# Fitting a helical minibinder to phosphohistidine phosphatase

How can a small protein cover a surface where positive charges, negative charges, aromatic rings and exposed backbone lie side by side? Polar groups that give up water need new partners, while nonpolar patches need a matching shape. This is the problem posed by a site on the metazoan 14 kDa phosphohistidine phosphatase.

Target sequence: MAGAALSRVPAVQIDGDGVFKYVLLRVRGPGAPAKDVVRGHAWAEYHADLLERTAEELARHGLSCECLGGGRLSHRPEERKIHVYGYSVGFGRADHAVTTEKLKAEYPDYEITWADEGY

Starting minibinder, 69 residues: SSPADREEVLEAQILEALLAKFTPDQTVAYLRRQLEATRGDGKLSGRVKRILLAAETYKAKQAQAQAQQ

Modelled complex:
């Protein structure tokens, strides 16, 4: 049952347009391997906002998560481009290559790039 | 940069100062007590909670690095 809940957690939830903070989170539940997910939204004033809201939602389904770091996303849907960059001063830099691979799976027709620099 | 970006920098500096003097376990325990003590002041409690989340992340990363020795 917990494995079914984990499988329903989307790998990627990001705003459809704009520049916003993101975090890479590792989600855990009983009876299944951990799942790494991307969360990024302009409503998040702090990287911690993304972690806190996601953790609260996951807890309602018996799931937990751990922050693996953060950064920013630039999502330009009119050009079919996403750029992954920067870091969270509080949580550290996410592995942007991992984030990029997950984004490519969700946006297969996009040009998706990443860089460690920027804030 | 936004006011929130500046607050994230300040909060990271506070955590760095705590970790310079205390172990990660001591730091987390202290911040948990401060989170409870600041109940009723939403702005301060929010700041303490964000620092605590960052401290817990740091502690988890340190434990993971040690487990891979």
């Amino acid at each position: 049952m917990a494995g079914a809940a984990l499988s329903r957690v989307p790998a990627v939830q990001i705003d459809g347009d704009g520049v916003f903070k993101y975090v890479l989170l590792r989600v855990r539940g009983p009876g299944a391997p951990a799942k790494d997910v991307v969360r990024g939204h302009a409503w998040a004033e702090y990287h911690a906002d993304l972690l806190e809201r996601t953790a609260e939602e996951l807890a309602r389904h018996g799931l937990s998560c751990e922050c693996l770091g953060g950064g920013r996303l630039s999502h330009r849907p009119e050009e079919r481009k996403i750029h992954v960059y920067g870091y969270s001063v509080g949580f550290g830099r996410a592995d942007h290559a991992v984030t990029t691979e997950k984004l490519k799976a969700e946006y297969p027709d996009y040009e998706i790039t990443w860089a460690d620099e920027g804030y | 940069s936004s006011p929130a970006d500046r607050e994230e920098v300040l909060e990271a500096q506070i955590l760095e100062a705590l970790l310079a003097k205390f172990t990660p376990d001591q730091t987390v325990a202290y911040l948990r007590r401060q989170l409870e003590a600041t109940r009723g002041d939403g702005k301060l409690s929010g700041r303490v909670k964000r620092i605590l989340l960052a401290a817990e992340t740091y502690k988890a990363k340190q434990a993971q690095a040690q487990a891979q020795q």

Binder helix 1 faces the target's Lys21, Arg72, Tyr46, His47, Val89 and Tyr119. Binder helix 3 runs past the target's Ala48 and Glu52 toward Gly90 and Phe91. Every structure and outcome here is a computational prediction, and none is a laboratory measurement. Each design is made from, and compared with, the best design so far.

## Helix 1 and the Glu52 edge

What do A4H/K49Q do to the starting binder? They are predicted to destabilize the complex severely. Binder Ala4 originally rests against the target's Glu45 and Tyr46, and binder Lys49 forms a salt bridge with target Glu52. The new design cannot be placed reliably, so crowding by histidine and loss of the charge pair both remain possible causes.

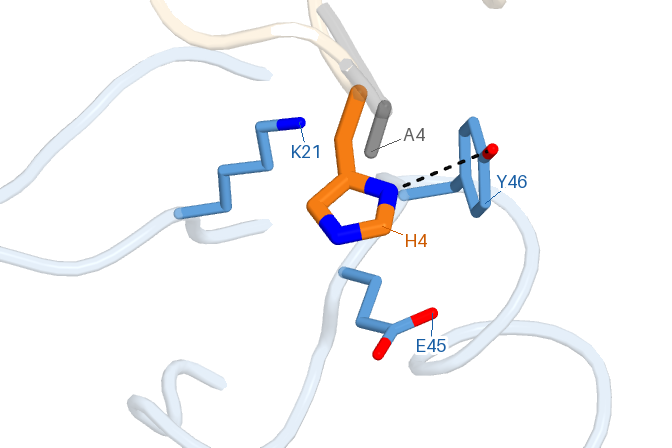
A4H beside target Lys21, Glu45 and Tyr46, with the old side chain in gray, the new one in orange and target residues in blue. In every panel, a dashed line is a polar contact in that particular model; the text counts only contacts that most of the models share.

How does helix 1 take D5W/A12V? The modelled interaction gets much weaker, and no dependable binding arrangement emerges. Binder Asp5 normally pairs with the target's Lys21 and Arg72, which tryptophan has no charge to do. Valine may also be too broad where binder Ala12 meets target Val89.

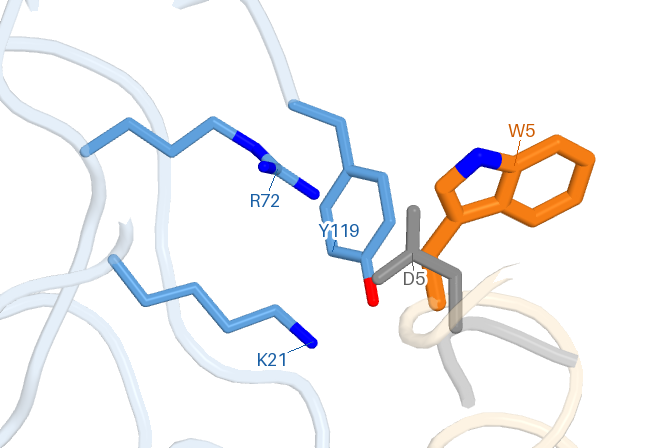
D5W, overlaid on the earlier design's pose, with target Lys21, Arg72 and Tyr119.

What about A4T alone? Predicted affinity decreases. Threonine keeps alanine's contacts and adds a hydrogen bond to the backbone of target Glu45, while helix 3 gains contact with target Cys67 and Leu68. These gains do not explain the decline: a new hydrogen bond is no guarantee of improvement.

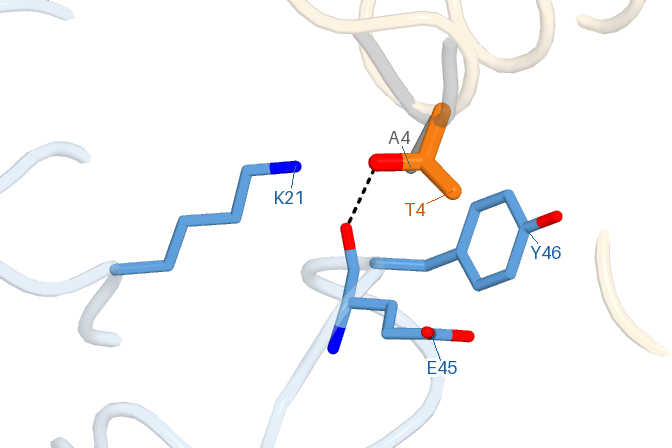
A4T next to target Lys21, Glu45 and Tyr46.

Do E7A/K49R make a difference? The design performs about the same in silico and is not kept. Arginine preserves the salt bridge to target Glu52, whereas alanine gives up binder Glu7's hydrogen bond to target Tyr46 and only grazes that residue. The bond appears dispensable.

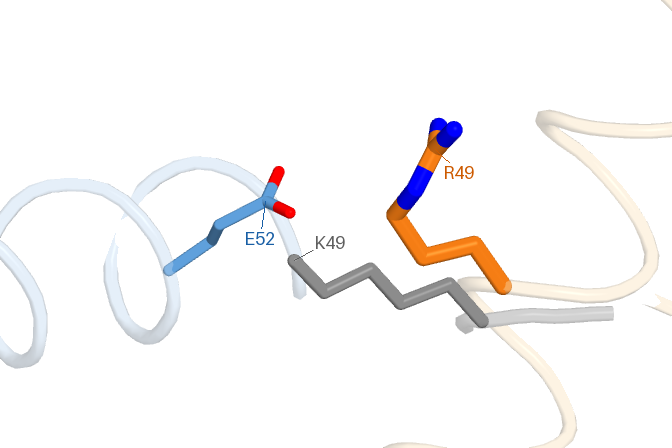
K49R opposite target Glu52.

## Around Val89, Phe91 and Tyr46

What follows from T57H, on helix 3? Predicted affinity is essentially unchanged, so threonine stays. Histidine still lies against target Phe91 and reaches the backbone of target Cys67 with a hydrogen bond, while binder Gln64 bonds to target Glu66. Hydrogen bonds from binder Glu8 to target Tyr119 and from binder Lys61 to the Phe91 backbone disappear, perhaps cancelling the gains.

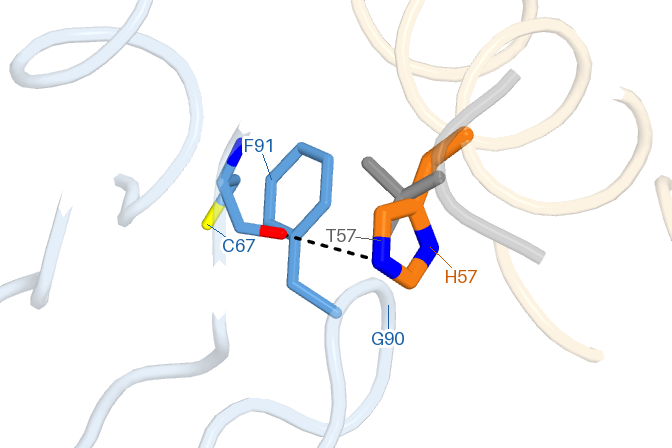
T57H among target Cys67, Gly90 and Phe91.

How do R6E/A12L fare? The design is far inferior by the score and has no trustworthy pose. Binder Arg6 has no steady partner on the target, whereas Ala12 sits against target Val89. Leucine may overfill that space, although the charge reversal at position 6 could also matter.

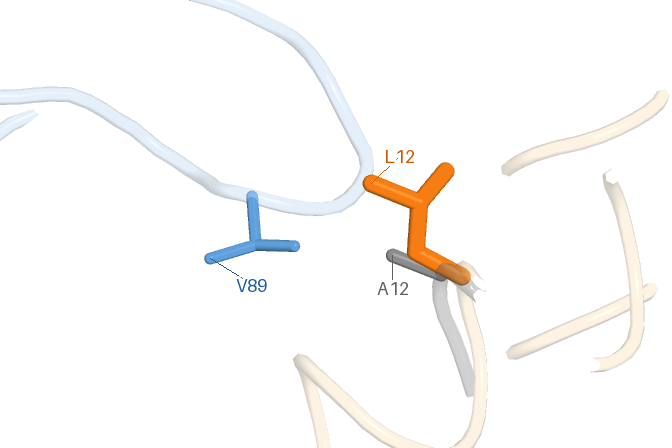
A12L beside target Val89.

What happens with E7K/R50Y? Predicted affinity drops sharply, and the binder's position becomes uncertain. Binder Glu7 and Arg50 both normally touch target Tyr46, with Arg50 also meeting target Ala48. Reversing one charge and replacing a flexible chain with a ring may disrupt this shared patch.

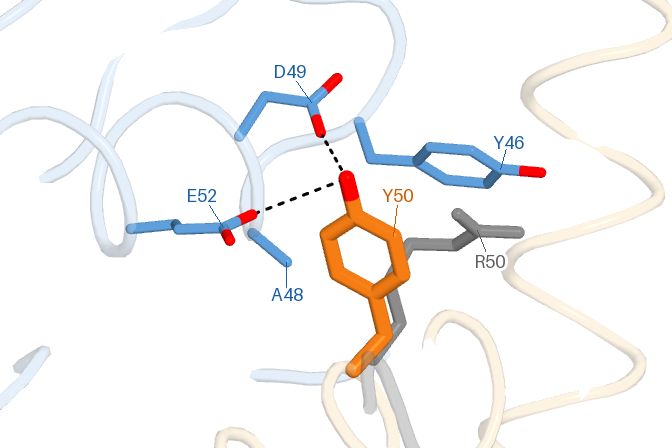
R50Y with target Tyr46, Ala48, Asp49 and Glu52.

And E7N/R50K, at the same positions? This design also underperforms badly in silico, again without a credible pose. Lysine keeps the positive charge but lacks arginine's flat guanidinium group, which may suit target Tyr46. Since position 7 has already tolerated alanine, suspicion falls on the loss of Arg50, though neither change is tested alone.

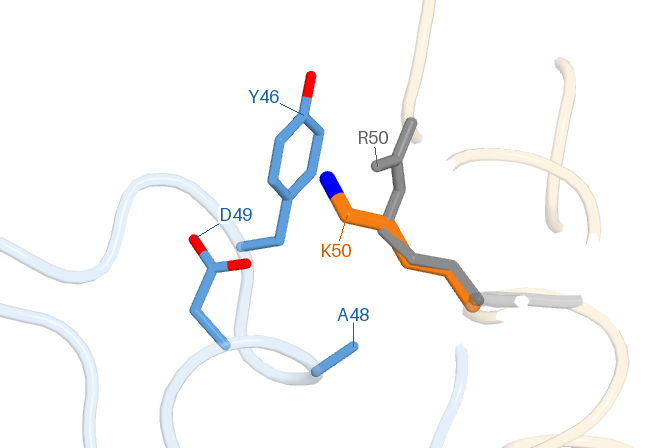
R50K, superimposed on the earlier design's pose, with target Tyr46, Ala48 and Asp49.

## Helix 3, the Glu66 strand and the Gly90 loop

What do A60I/K61R bring? They are predicted to stabilize the complex, and both are carried forward in the new best design so far. Isoleucine rests against target Glu66, which alanine hardly reaches. Arginine retains lysine's hydrogen bond to the backbone of target Phe91 and also bonds to that of Cys67, while binder Gln64 bonds to Glu66. Fuller packing, backbone bonding or both could be responsible.

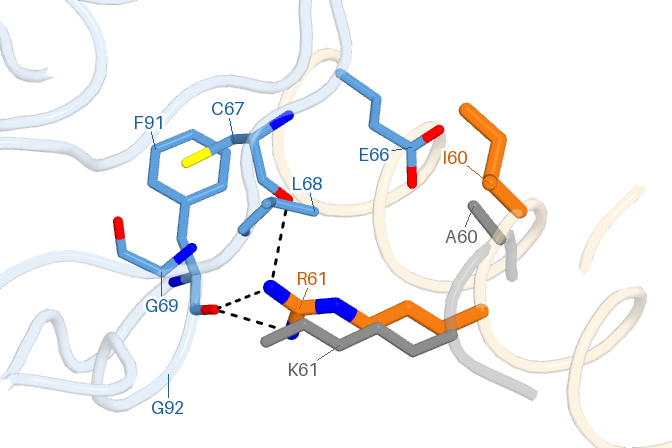
A60I/K61R with target Glu66, Cys67, Leu68, Gly69, Phe91 and Gly92.

How does this new binder respond to E7V/A54W? The modelled interaction becomes far weaker. Valine touches target Tyr46 without the former hydrogen bond, and tryptophan presses against target Gly90 and Phe91, which alanine only skims. Meanwhile binder Glu8 loses its hydrogen bonds to target His47, suggesting that the large ring may shift the binder on the surface.

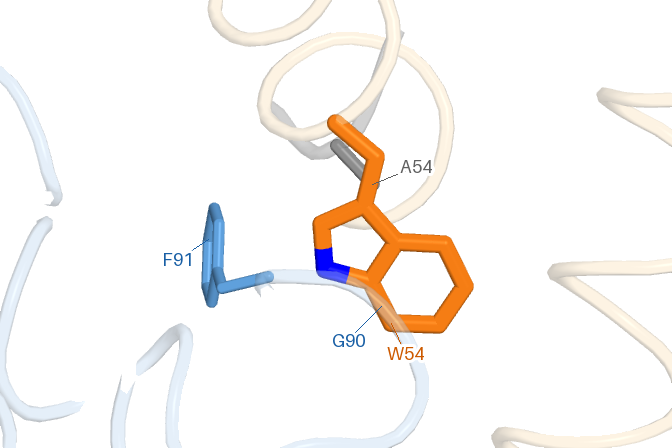
A54W at target Gly90 and Phe91.

What does A54I do at the same spot? Predicted affinity increases, making this the best design so far, with Ile54 joining Ile60 and Arg61. Isoleucine settles against target Gly90 and Phe91, and binder Leu53 gains contact with target Glu52. A medium-sized hydrophobic side chain seems to fill the space beside the glycine without disturbing Glu8.

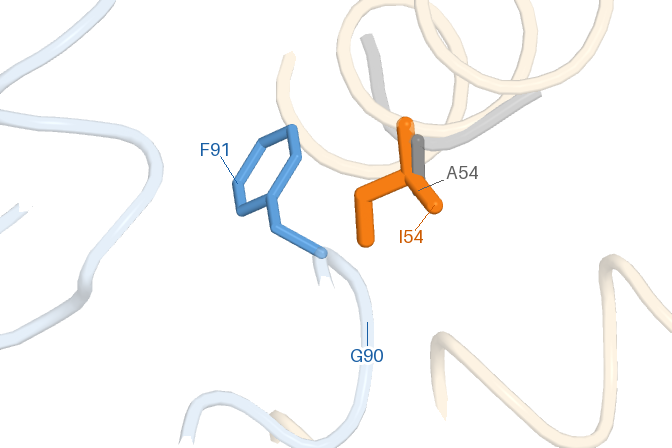
A54I at target Gly90 and Phe91.

## The patch around Lys21 and Arg72

Back on helix 1, what is the effect of E8N? It is predicted to destabilize the complex greatly, leaving no reliable pose. Binder Glu8 forms a salt bridge with target Lys21 and hydrogen bonds to target Tyr119 and to both the side chain and backbone of His47. Shorter and neutral, asparagine probably cannot sustain this network.

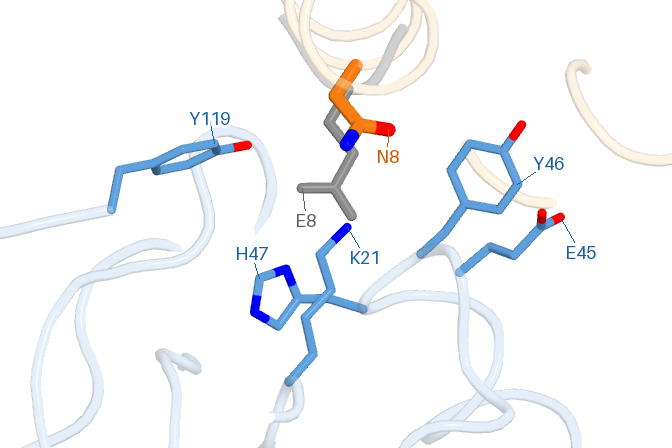
E8N, laid onto the earlier design's pose, with target Lys21, Glu45, Tyr46, His47 and Tyr119.

Where do D5L/V9W lead? The design is far inferior by the score. Leucine keeps aspartate's contact with target Tyr119 but forfeits the salt bridges to Lys21 and Arg72, and binder Glu8 loses its own bridge to Lys21. Tryptophan, like valine before it, merely brushes target Val89, apparently offering little in return.

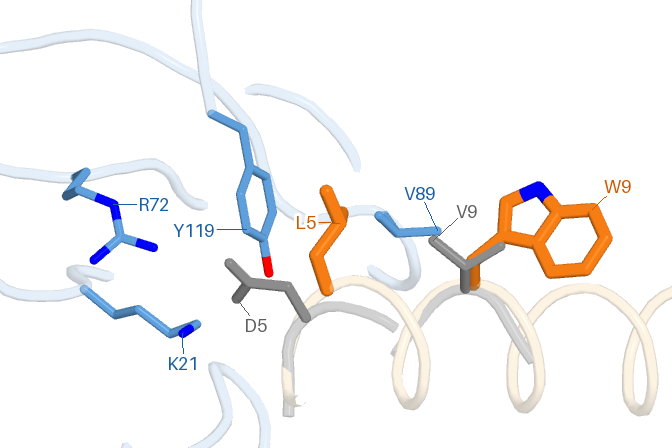
D5L/V9W with target Lys21, Arg72, Val89 and Tyr119.

What of D5N, which keeps the shape and removes the charge? Predicted affinity falls steeply. Asparagine still touches target Tyr119 and hydrogen bonds to Lys21, but the salt bridges to Lys21 and Arg72 are gone, and binder Ala12 leaves target Val89. This single change is the clearest sign that the negative charge itself matters.

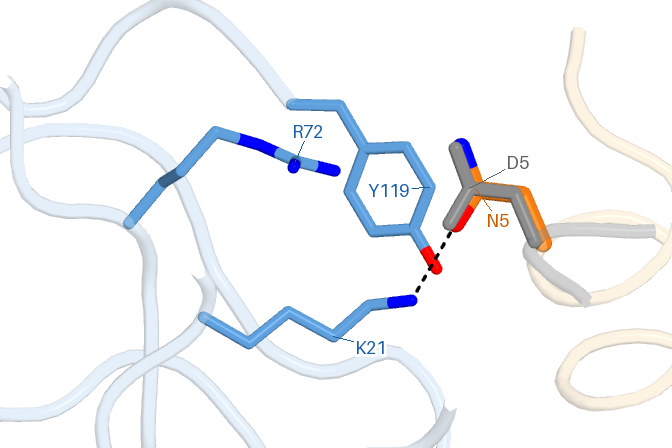
D5N facing target Lys21, Arg72 and Tyr119.

## Across both binding helices

How do E7N/Q64R compare? The modelled interaction is about as strong as before, and neither change is kept. Asparagine preserves the hydrogen bond to target Tyr46, which further implicates R50K in the E7N/R50K result. Arginine turns glutamine's hydrogen bond with target Glu66 into a salt bridge, but repulsion from nearby target Arg28 may offset it.

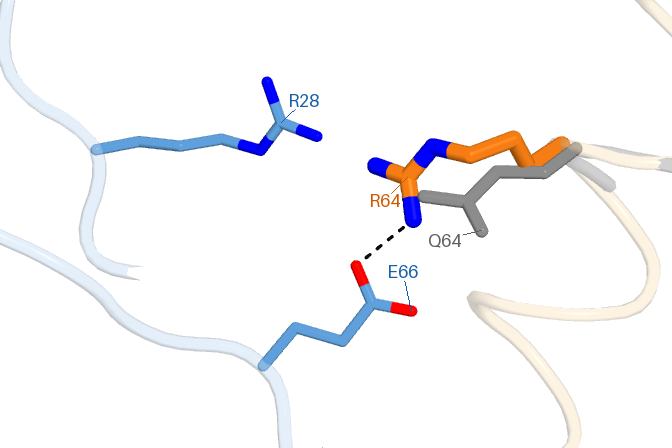
Q64R near target Arg28 and Glu66.

What comes of E7M/E8W? The design underperforms heavily in silico and finds no convincing position on the target. Both acids are removed, Glu7 from beside target Tyr46 and Glu8 from its network with target Lys21, His47 and Tyr119. Given the E8N result, losing Glu8 is the likelier cause.

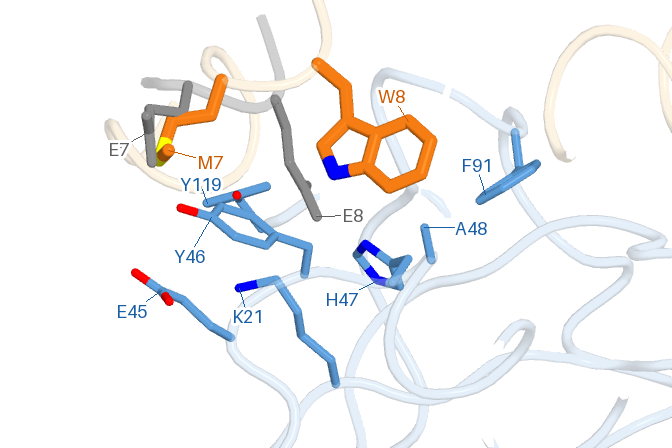
E7M/E8W amid target Lys21, Tyr46, His47, Phe91 and Tyr119.

Do T57A/Q64K shift the balance? Predicted affinity holds roughly level, and the best design so far stands. Alanine touches target Phe91 as threonine does. Lysine pairs with target Glu66 but approaches the like charges of target Arg26 and Arg28. Binder Arg61 also loses its backbone hydrogen bonds, so these may be less important than they look, or their loss may be compensated.

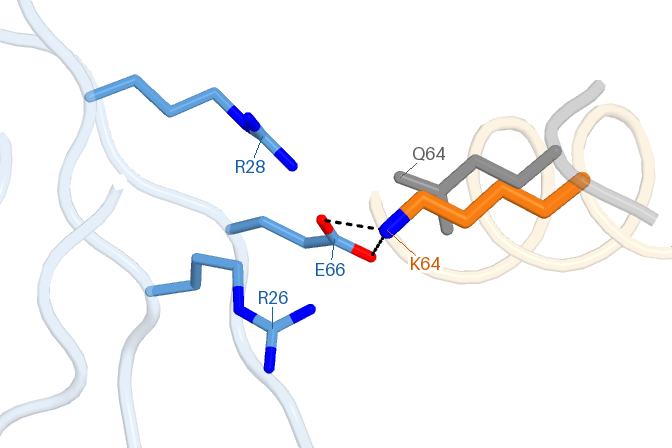
Q64K near target Arg26, Arg28 and Glu66.

What do D5Y/K49H produce? The modelled interaction gets weaker. Tyrosine lies against target Val89 and Tyr119, but the salt bridges from binder positions 5 and 8 vanish. Histidine hydrogen bonds to target Glu52, which Lys49 by now touches without a salt bridge. The new contacts might explain why the loss is smaller than with D5N, but their effects cannot be separated.

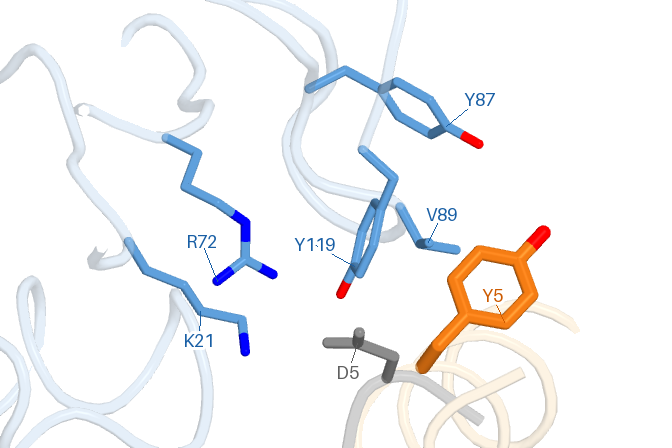
D5Y with target Lys21, Arg72, Tyr87, Val89 and Tyr119.

## The interface as a whole

The best design overall carries A54I/A60I/K61R. It is far superior to the starting binder by the score, and its interface is predicted with confidence.

Final sequence: SSPADREEVLEAQILEALLAKFTPDQTVAYLRRQLEATRGDGKLSGRVKRILLIAETYKIRQAQAQAQQ

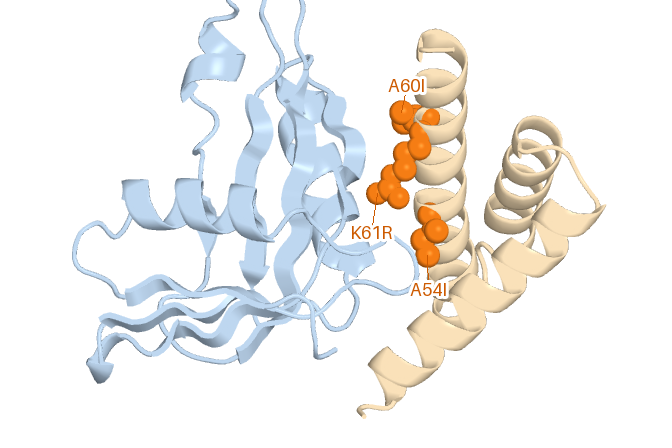
The final complex, with the target in pale blue, the binder in pale orange and side chains that differ from the start as orange spheres.

The predictions favor an acidic anchor on binder helix 1: Asp5 against the target's Lys21 and Arg72, and Glu8 reaching Lys21, His47 and Tyr119. Even a neutral amide is a poor substitute at either position. They also favor keeping Ala4 and Ala12 small and retaining Arg50 beside target Tyr46, although the evidence for positions 12 and 50 comes only from paired changes.

On helix 3, they favor moderate hydrophobic bulk, with Ile54 against target Gly90 and Phe91, and the combination of Ile60 and Arg61 along the strand bearing target Glu66 and Cys67. Binder positions 7, 57 and 64 appear more forgiving, though a positive charge at 64 brings no evident predicted gain. The changes to avoid, by these predictions, are removing the anchoring charges, enlarging the helix 1 alanines and, probably, placing a ring as large as tryptophan at position 54.